The surface this binder covered, on a class IV adenylate cyclase from Thermoprotei, was a stretch of beta sheet with a helix alongside. The strands exposed valines and a leucine among charged side chains, while the helix presented arginine and glutamate. All the structures and binding effects described here were computed, and none was measured.

The target sequence: MKEVEVKARASLEDVRRKLTKLGARRIRVEVQEDLYFSHPCRDFAESDEALRLRVVGGEVELTYKGPREPGRVKSRVEVTVRLDDLERALAILSYLGFKELATVKKLREVYVLNDVEVCLDRVEGLGEFVEVESRGASSRELVELLEELGAGELVAETYLELVLRRSSTPPNS

The starting binder, a 70-residue miniprotein: GPKYEPIATFPFKTKDGNTIYFILFEDVNNPNPATWFALVFIEYPDGTKTEEKKLSFEQFFKEAFKAQMQ

The binder laid its first strand against the target's Arg26, Val29 and Val31, and its helix across the target's Val31, Lys105 and Leu107. A binder loop reached over to the target's helix at Glu13 and Arg16. Each step altered the current lead, which at first was this starting design.

Step 1 combined Pro33Gln, Phe57Asp and Phe60Trp. The binder's Pro33, in the loop, had grazed the target's Arg16. In the binder's helix, both phenylalanines had rested on the target's Leu107, and Phe57 also on Arg122. Predicted affinity fell sharply, and the binder could not be placed with confidence. Putting a carboxylate beside an exposed leucine was a plausible cost, though any of the changes could have contributed.

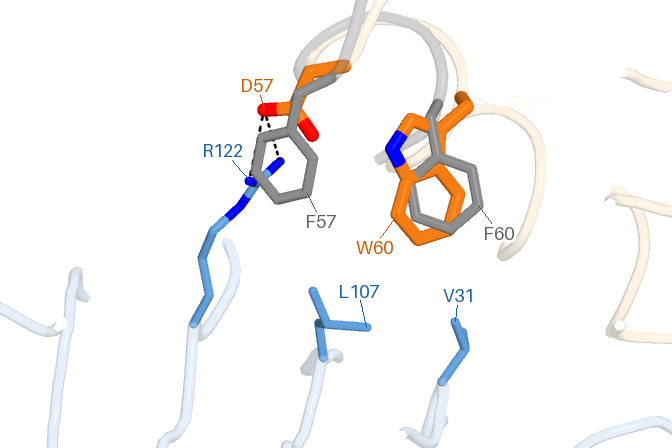
Phe60Trp and Phe57Asp near the target's Val31, Leu107 and Arg122, with old side chains in gray, new ones in orange and target residues in blue. These views use one predicted model apiece and draw its polar contacts as dashes; some don't hold up in repeat predictions, and the text doesn't count them.

Step 2 made two loop changes, Asn30His and Trp36His. The binder's Asn30 had only brushed the target's Glu13, whereas Trp36 had lain against Arg16. The variant was far inferior by the score. His30 stayed as peripheral as the asparagine, His36 found no lasting partner, and the binder's Glu58 and Phe61 let go of the target's Arg122. The smaller ring at position 36 may have left the loop poorly supported.

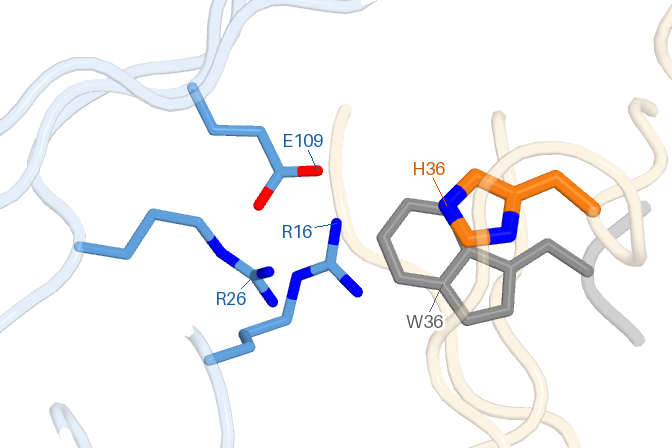
Trp36His with the target's Arg16, Arg26 and Glu109.

In step 3, Phe12Tyr and Phe61Tyr each added a hydroxyl to a ring. Phe12, on the binder's first strand, had touched the target's Gly57, and Phe61, in the helix, had covered the target's Leu107, Arg122 and Glu124. Predicted affinity held about level, so the current lead stayed. The tyrosines kept those contacts apart from Arg122, suggesting that both sites had room for a polar tip on an intact ring.

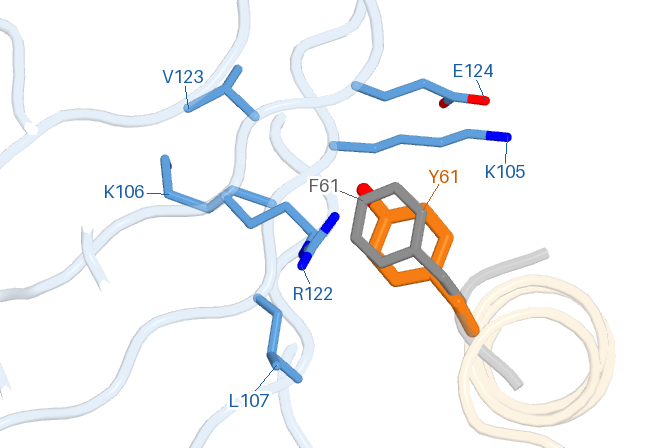
Phe61Tyr among the target's Lys105, Leu107, Arg122 and Glu124.

Step 4 tried Phe12Leu alone, replacing the ring beside the target's Gly57 with a branched aliphatic group. This was computed to be unfavorable. The binder's Leu12 still reached Gly57, but farther off its Phe60 moved onto the target's Val31, and its Glu58 and Phe61 lost Arg122. Since tyrosine had been tolerated, a ring here may have helped position the binder's own helix.

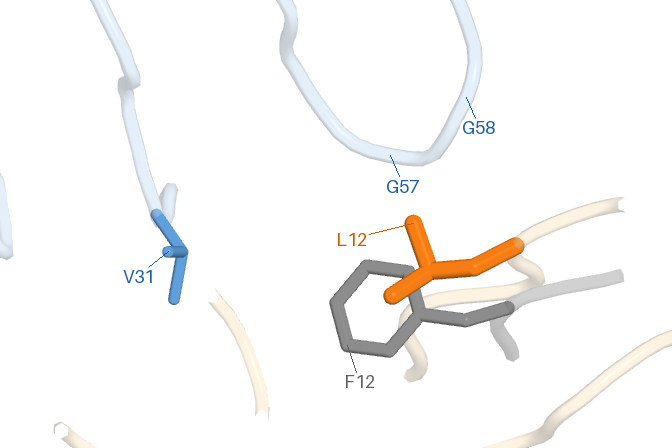
Phe12Leu beside the target's Val31, Gly57 and Gly58.

Step 5 paired Lys15Asp with Pro31Trp, both in binder loops. Lys15 had formed a salt bridge with the target's Glu87. Pro31 had nestled against the target's Glu13 and Arg16, with a backbone hydrogen bond to the latter. Predicted affinity fell. The tryptophan kept that bond and spread across the target's Arg16, Arg17 and Thr20, but the aspartate now put a negative charge near Glu87, and the binder's helix lost some contact with Arg122. Repulsion was a likely contributor, leaving the tryptophan's own effect unknown.

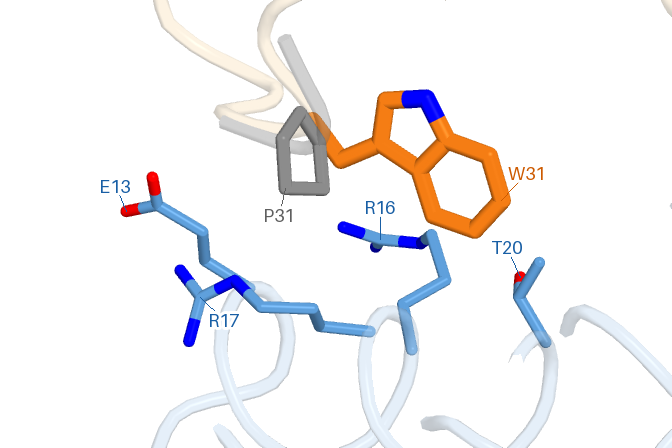
Pro31Trp against the target's Glu13, Arg16, Arg17 and Thr20.

Step 6 brought Phe57Trp and Glu58Tyr to the binder's helix, where Phe57 had leaned on the target's Leu107 and Arg122 and Glu58 had paired with that arginine. The result was inferior by the score. Trp57 retained the same partners, while Tyr58 made no consistent contact. Giving up a salt bridge for nothing probably hurt, although the larger ring may also have fitted less well.

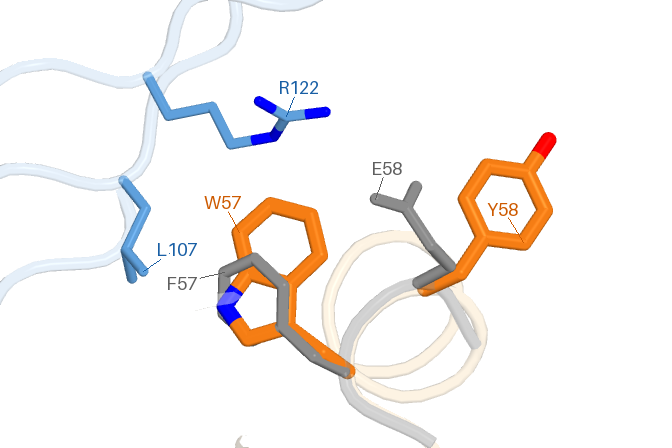
Phe57Trp and Glu58Tyr near the target's Leu107 and Arg122.

Step 7 introduced Pro31Gly, Trp36Arg and Ala64Val. The binder's Pro31 had sat on the target's Glu13 and Arg16, its Trp36 on Arg16, and its helical Ala64 on Val31. The combination was computed to be favorable and became the current lead. Gly31 kept only the backbone bond to Arg16. Arg36 formed a salt bridge with the target's Glu109, despite lying near the positive Arg16 and Arg26, and Val64 offered more nonpolar surface to Val31. Either the new ion pair or the fuller packing could have explained the gain.

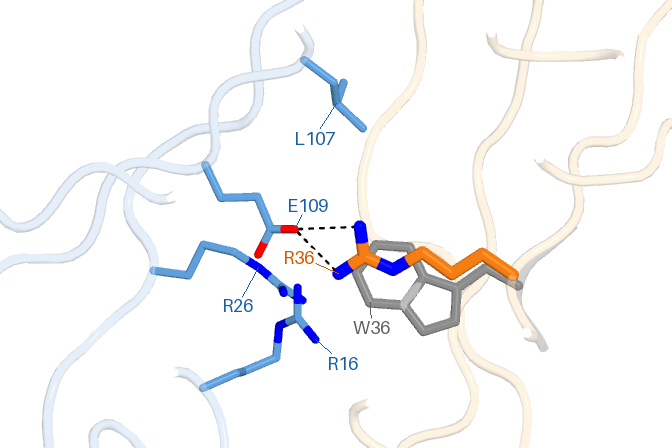
Trp36Arg among the target's Arg16, Arg26, Leu107 and Glu109.

Step 8 joined Gly31Pro to Phe65His. The binder's Gly31 had held the target's Arg16 through the backbone, while Phe65, in the helix, had lain among the target's Val31, Glu33, Lys105 and Lys106. Predicted affinity dropped steeply, and no reliable pose emerged. Proline had already been accommodated at position 31 in the starting design, which cast more suspicion on the polar histidine.

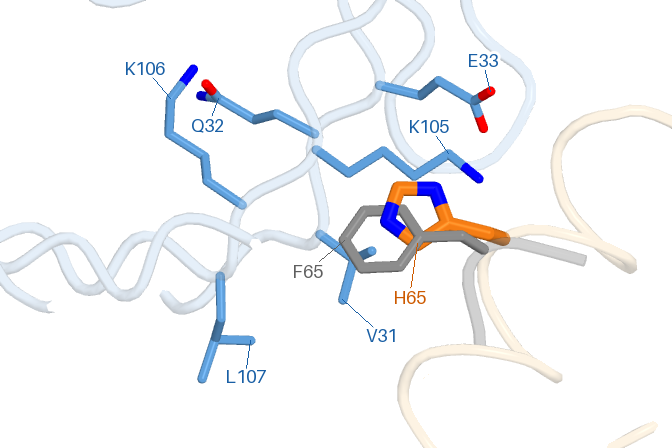
Phe65His by the target's Val31, Glu33, Lys105 and Lys106.

Step 9 comprised Glu26Asp, Pro33Val and Phe61Gln. Glu26, on the binder's second strand, had paired with the target's Arg26. The binder's Pro33 had skimmed the target's Glu13, Arg16 and Glu128, and its Phe61 had covered Leu107, Arg122 and Glu124. The set was computed to be strongly unfavorable. The shorter aspartate switched its salt bridge to the target's Arg16, the valine made only glancing contacts, and the glutamine scarcely reached Arg122. Losing the ring over Leu107 seemed the likeliest cost.

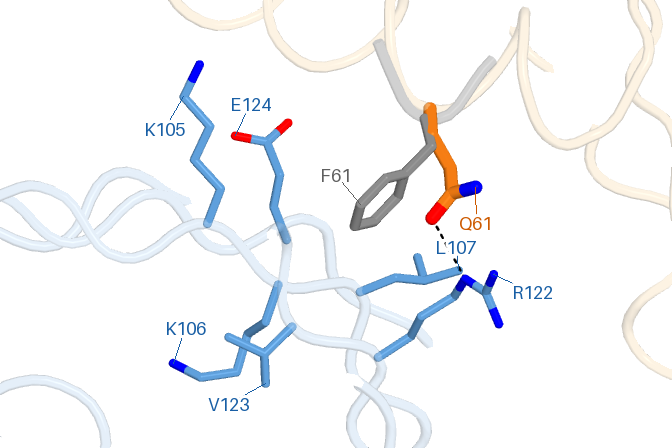
Phe61Gln near the target's Leu107, Arg122 and Glu124.

Step 10 was a single change, Gly31His, where the binder's glycine had contributed just its backbone bond to the target's Arg16. Predicted affinity rose, making this the current lead. The histidine preserved the bond and settled against the target's Glu13 and Arg17. Long charged side chains have nonpolar stems, and a ring probably made use of surface that glycine had left uncovered.

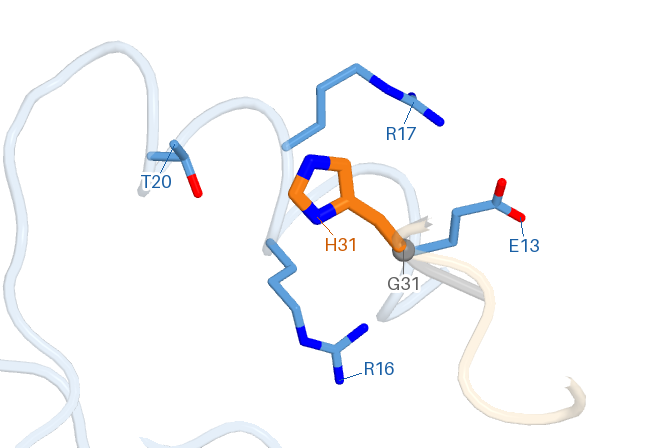
Gly31His against the target's Glu13, Arg16, Arg17 and Thr20.

In step 11 the changes were Phe10Asn and Phe61Leu. Phe10, on the binder's first strand, had stretched along the target's Val29, Glu30 and Val31, and Phe61 had lain over the target's Leu107, Arg122 and Glu124. By the score, this variant was greatly inferior, and its placement was uncertain. A small amide is a poor match for exposed valines, and leucine covers less than phenylalanine, so both changes may have thinned the nonpolar interface.

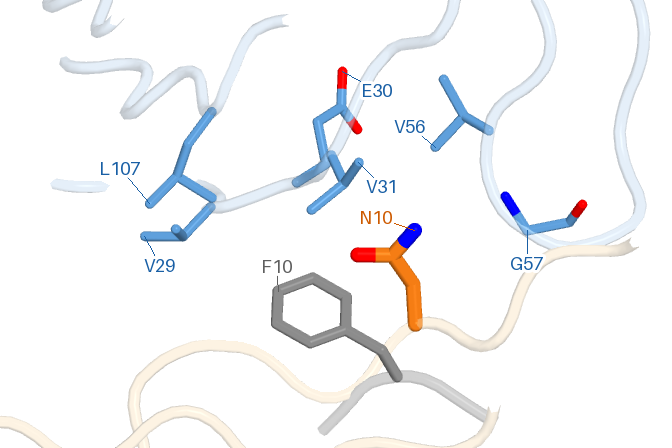
Phe10Asn beside the target's Val29, Glu30 and Val31.

Step 12 tested Phe65His by itself, exchanging the binder ring that had touched the target's Val31, Glu33, Lys105 and Lys106. Predicted affinity fell a long way. The histidine gained a hydrogen bond to Glu33 and kept its packing except with Lys106, while the binder's Phe61 shifted from the target's Arg122 toward the lysines. Despite its charged neighbors, this site apparently suited a nonpolar ring, perhaps because one hydrogen bond could not repay the cost of taking histidine out of water.

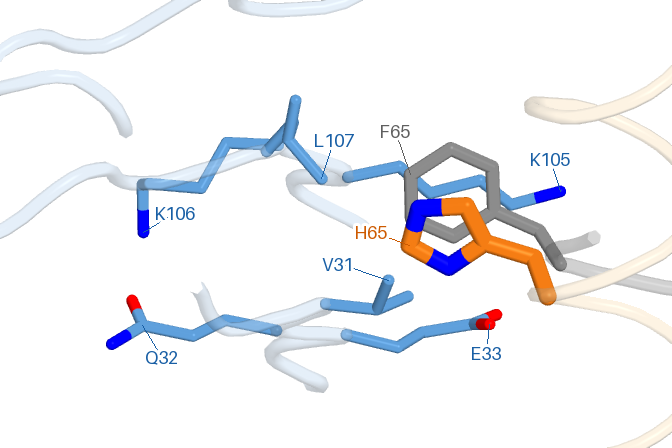
Phe65His amid the target's Val31, Gln32, Glu33, Lys105, Lys106 and Leu107.

Step 13 made His31Pro, Arg36Gln and Phe65His together. The binder's His31 had engaged the target's Glu13, Arg16 and Arg17, its Arg36 had paired with Glu109, and its Phe65 had filled the site between Val31 and Lys105. The changes were computed to be very unfavorable. Pro31 rested on the target's Arg16 and Arg17 without the backbone bond, and Gln36 hydrogen-bonded to Arg122. His65 bonded to the target's Glu33 and Lys105 but left Val31. Given the previous step, the histidine could have masked whatever the loop changes did.

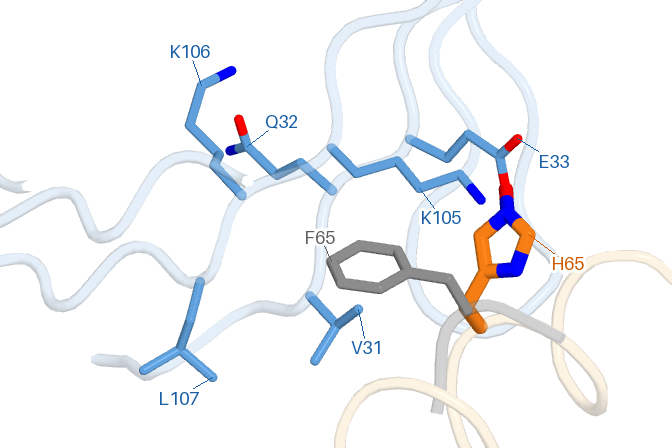
Phe65His near the target's Val31, Glu33 and Lys105.

Step 14 grouped His31Pro, Val64Ala and Phe65His. The binder's His31 had lain on the target's helix, while Val64 and Phe65 had shared the target's Val31. This design was much inferior by the score. Pro31 held the target's Arg16, Ala64 still met Val31, and His65 formed hydrogen bonds to Glu33 and the backbone of Lys106. Again, added polar bonds did not appear to make up for the missing phenylalanine.

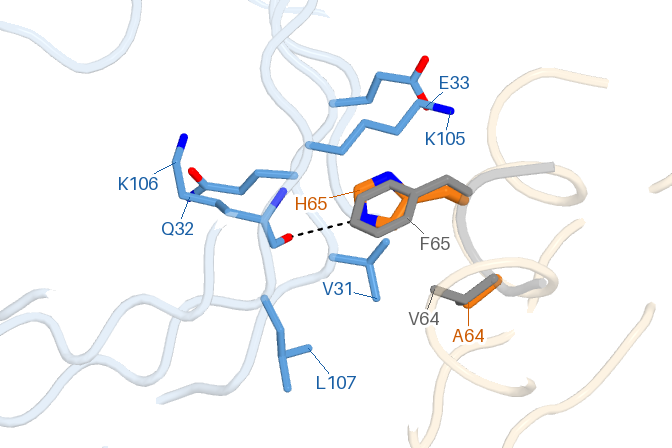
Phe65His and Val64Ala by the target's Val31, Glu33, Lys105 and Lys106.

Step 15 applied His31Gly and Asn32Asp to the binder's loop. Both original residues had touched the target's Glu13, and His31 also Arg16 and Arg17. Predicted affinity declined. Glycine kept only the backbone bond, undoing the packing gained in step 10, and the aspartate brought a like charge up to Glu13, which may have added to the loss.

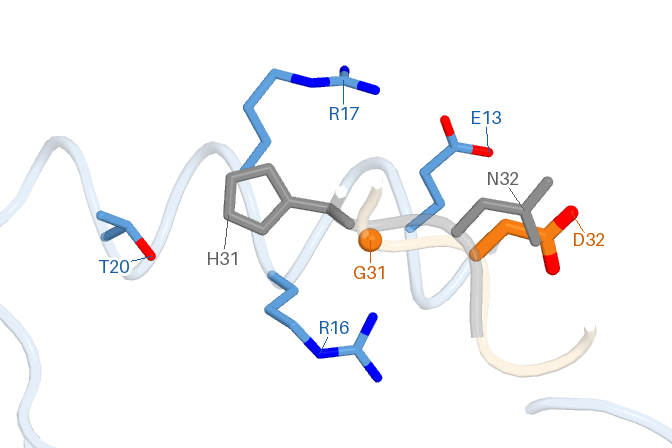
His31Gly and Asn32Asp facing the target's Glu13, Arg16 and Arg17.

Step 16 consisted of His31Pro and Arg36Gln. The binder's His31 had packed against the target's Glu13 and Arg17, and its Arg36 had reached Glu109 from close to Arg16 and Arg26. The pair was superior by the score and became the current lead. Pro31 kept the histidine's contacts, backbone bond included, while Gln36 hydrogen-bonded to the target's Glu109 and Arg122. The binder's Glu26 gained a salt bridge to Arg16, and its Pro33 engaged the target's Leu12 and the backbone of Arg122, though a few contacts elsewhere lapsed.

An amide can both donate and accept hydrogen bonds, so glutamine plausibly served this mixed patch without the repulsion arginine brought, while proline may have stiffened the loop. The design differed from step 13 only in keeping Phe65, which underlined that ring's importance.

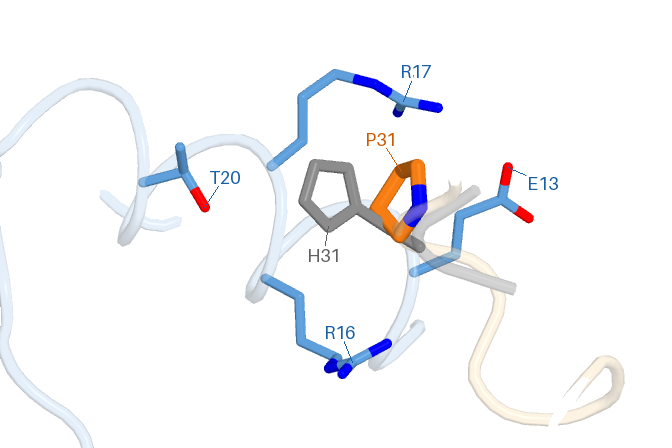
His31Pro against the target's Glu13, Arg16, Arg17 and Thr20.

Step 17 coupled Gln36Asp with Phe57Leu. The binder's Gln36 had linked the target's Glu109 and Arg122, and its Phe57 had rested on Leu107 and Arg122. Predicted affinity fell heavily, with no trustworthy pose to inspect. Aspartate would be expected to repel Glu109 and leucine to cover less of Leu107, but their effects could not be separated.

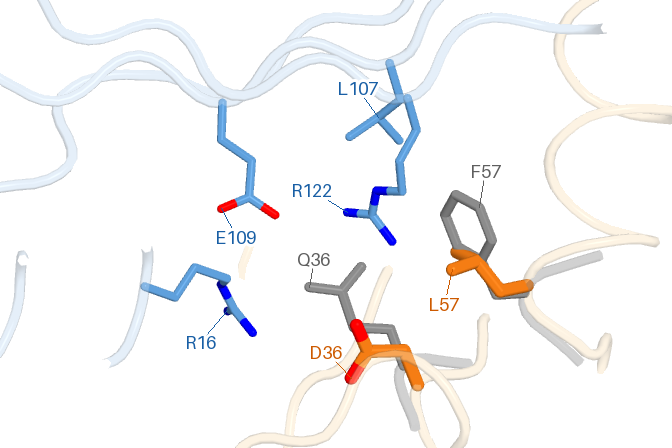
Gln36Asp and Phe57Leu, overlaid on the current lead's pose, with the target's Arg16, Leu107, Glu109 and Arg122.

The best design overall came from step 16. It was far superior to the start by the score and had a confidently predicted interface. Position 31 had returned to proline, leaving Trp36Gln and Ala64Val as the net changes.

Its sequence: GPKYEPIATFPFKTKDGNTIYFILFEDVNNPNPATQFALVFIEYPDGTKTEEKKLSFEQFFKEVFKAQMQ

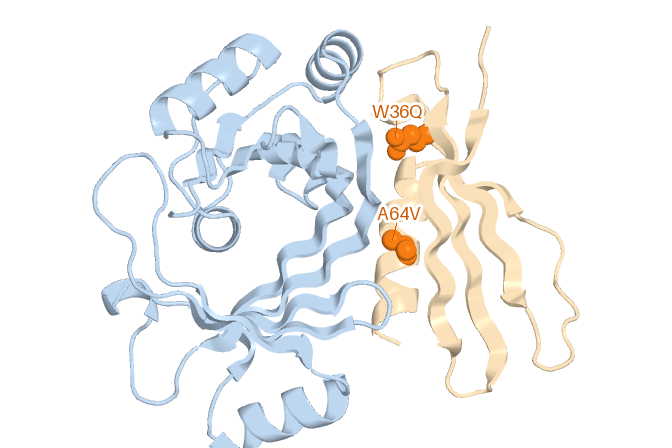
The whole final complex, with the target in pale blue, the binder in pale orange and side chains that differ from the start as orange spheres.

Against this target, the predictions favored nonpolar rings over the sheet. The clearest case was the binder's Phe65, between the target's Val31 and Lys105, where histidine was costly despite its hydrogen bonds. Evidence from combined changes also supported the binder's Phe10 along the target's Val29 to Val31, and Phe57 and Phe61 over Leu107. Binder position 12 preferred a ring to leucine, and tyrosine was tolerated there and at 61. The best design also had Phe60 on the target's Leu107, Val64 on Val31, and Gln68 and Met69 at Glu33 and Val55, though none was tested alone.

In the binder's loop, the predictions favored a compact ring at position 31, proline or histidine, that covered the target's Glu13 and Arg17 while keeping the backbone bond to Arg16. At position 36 they pointed to a neutral amide able to bond with both Glu109 and Arg122 of the target. They argued against shrinking the interface phenylalanines or swapping them for polar residues such as histidine or glutamine, and, less directly, against placing acidic side chains beside the target's Glu13, Glu87 or Glu109.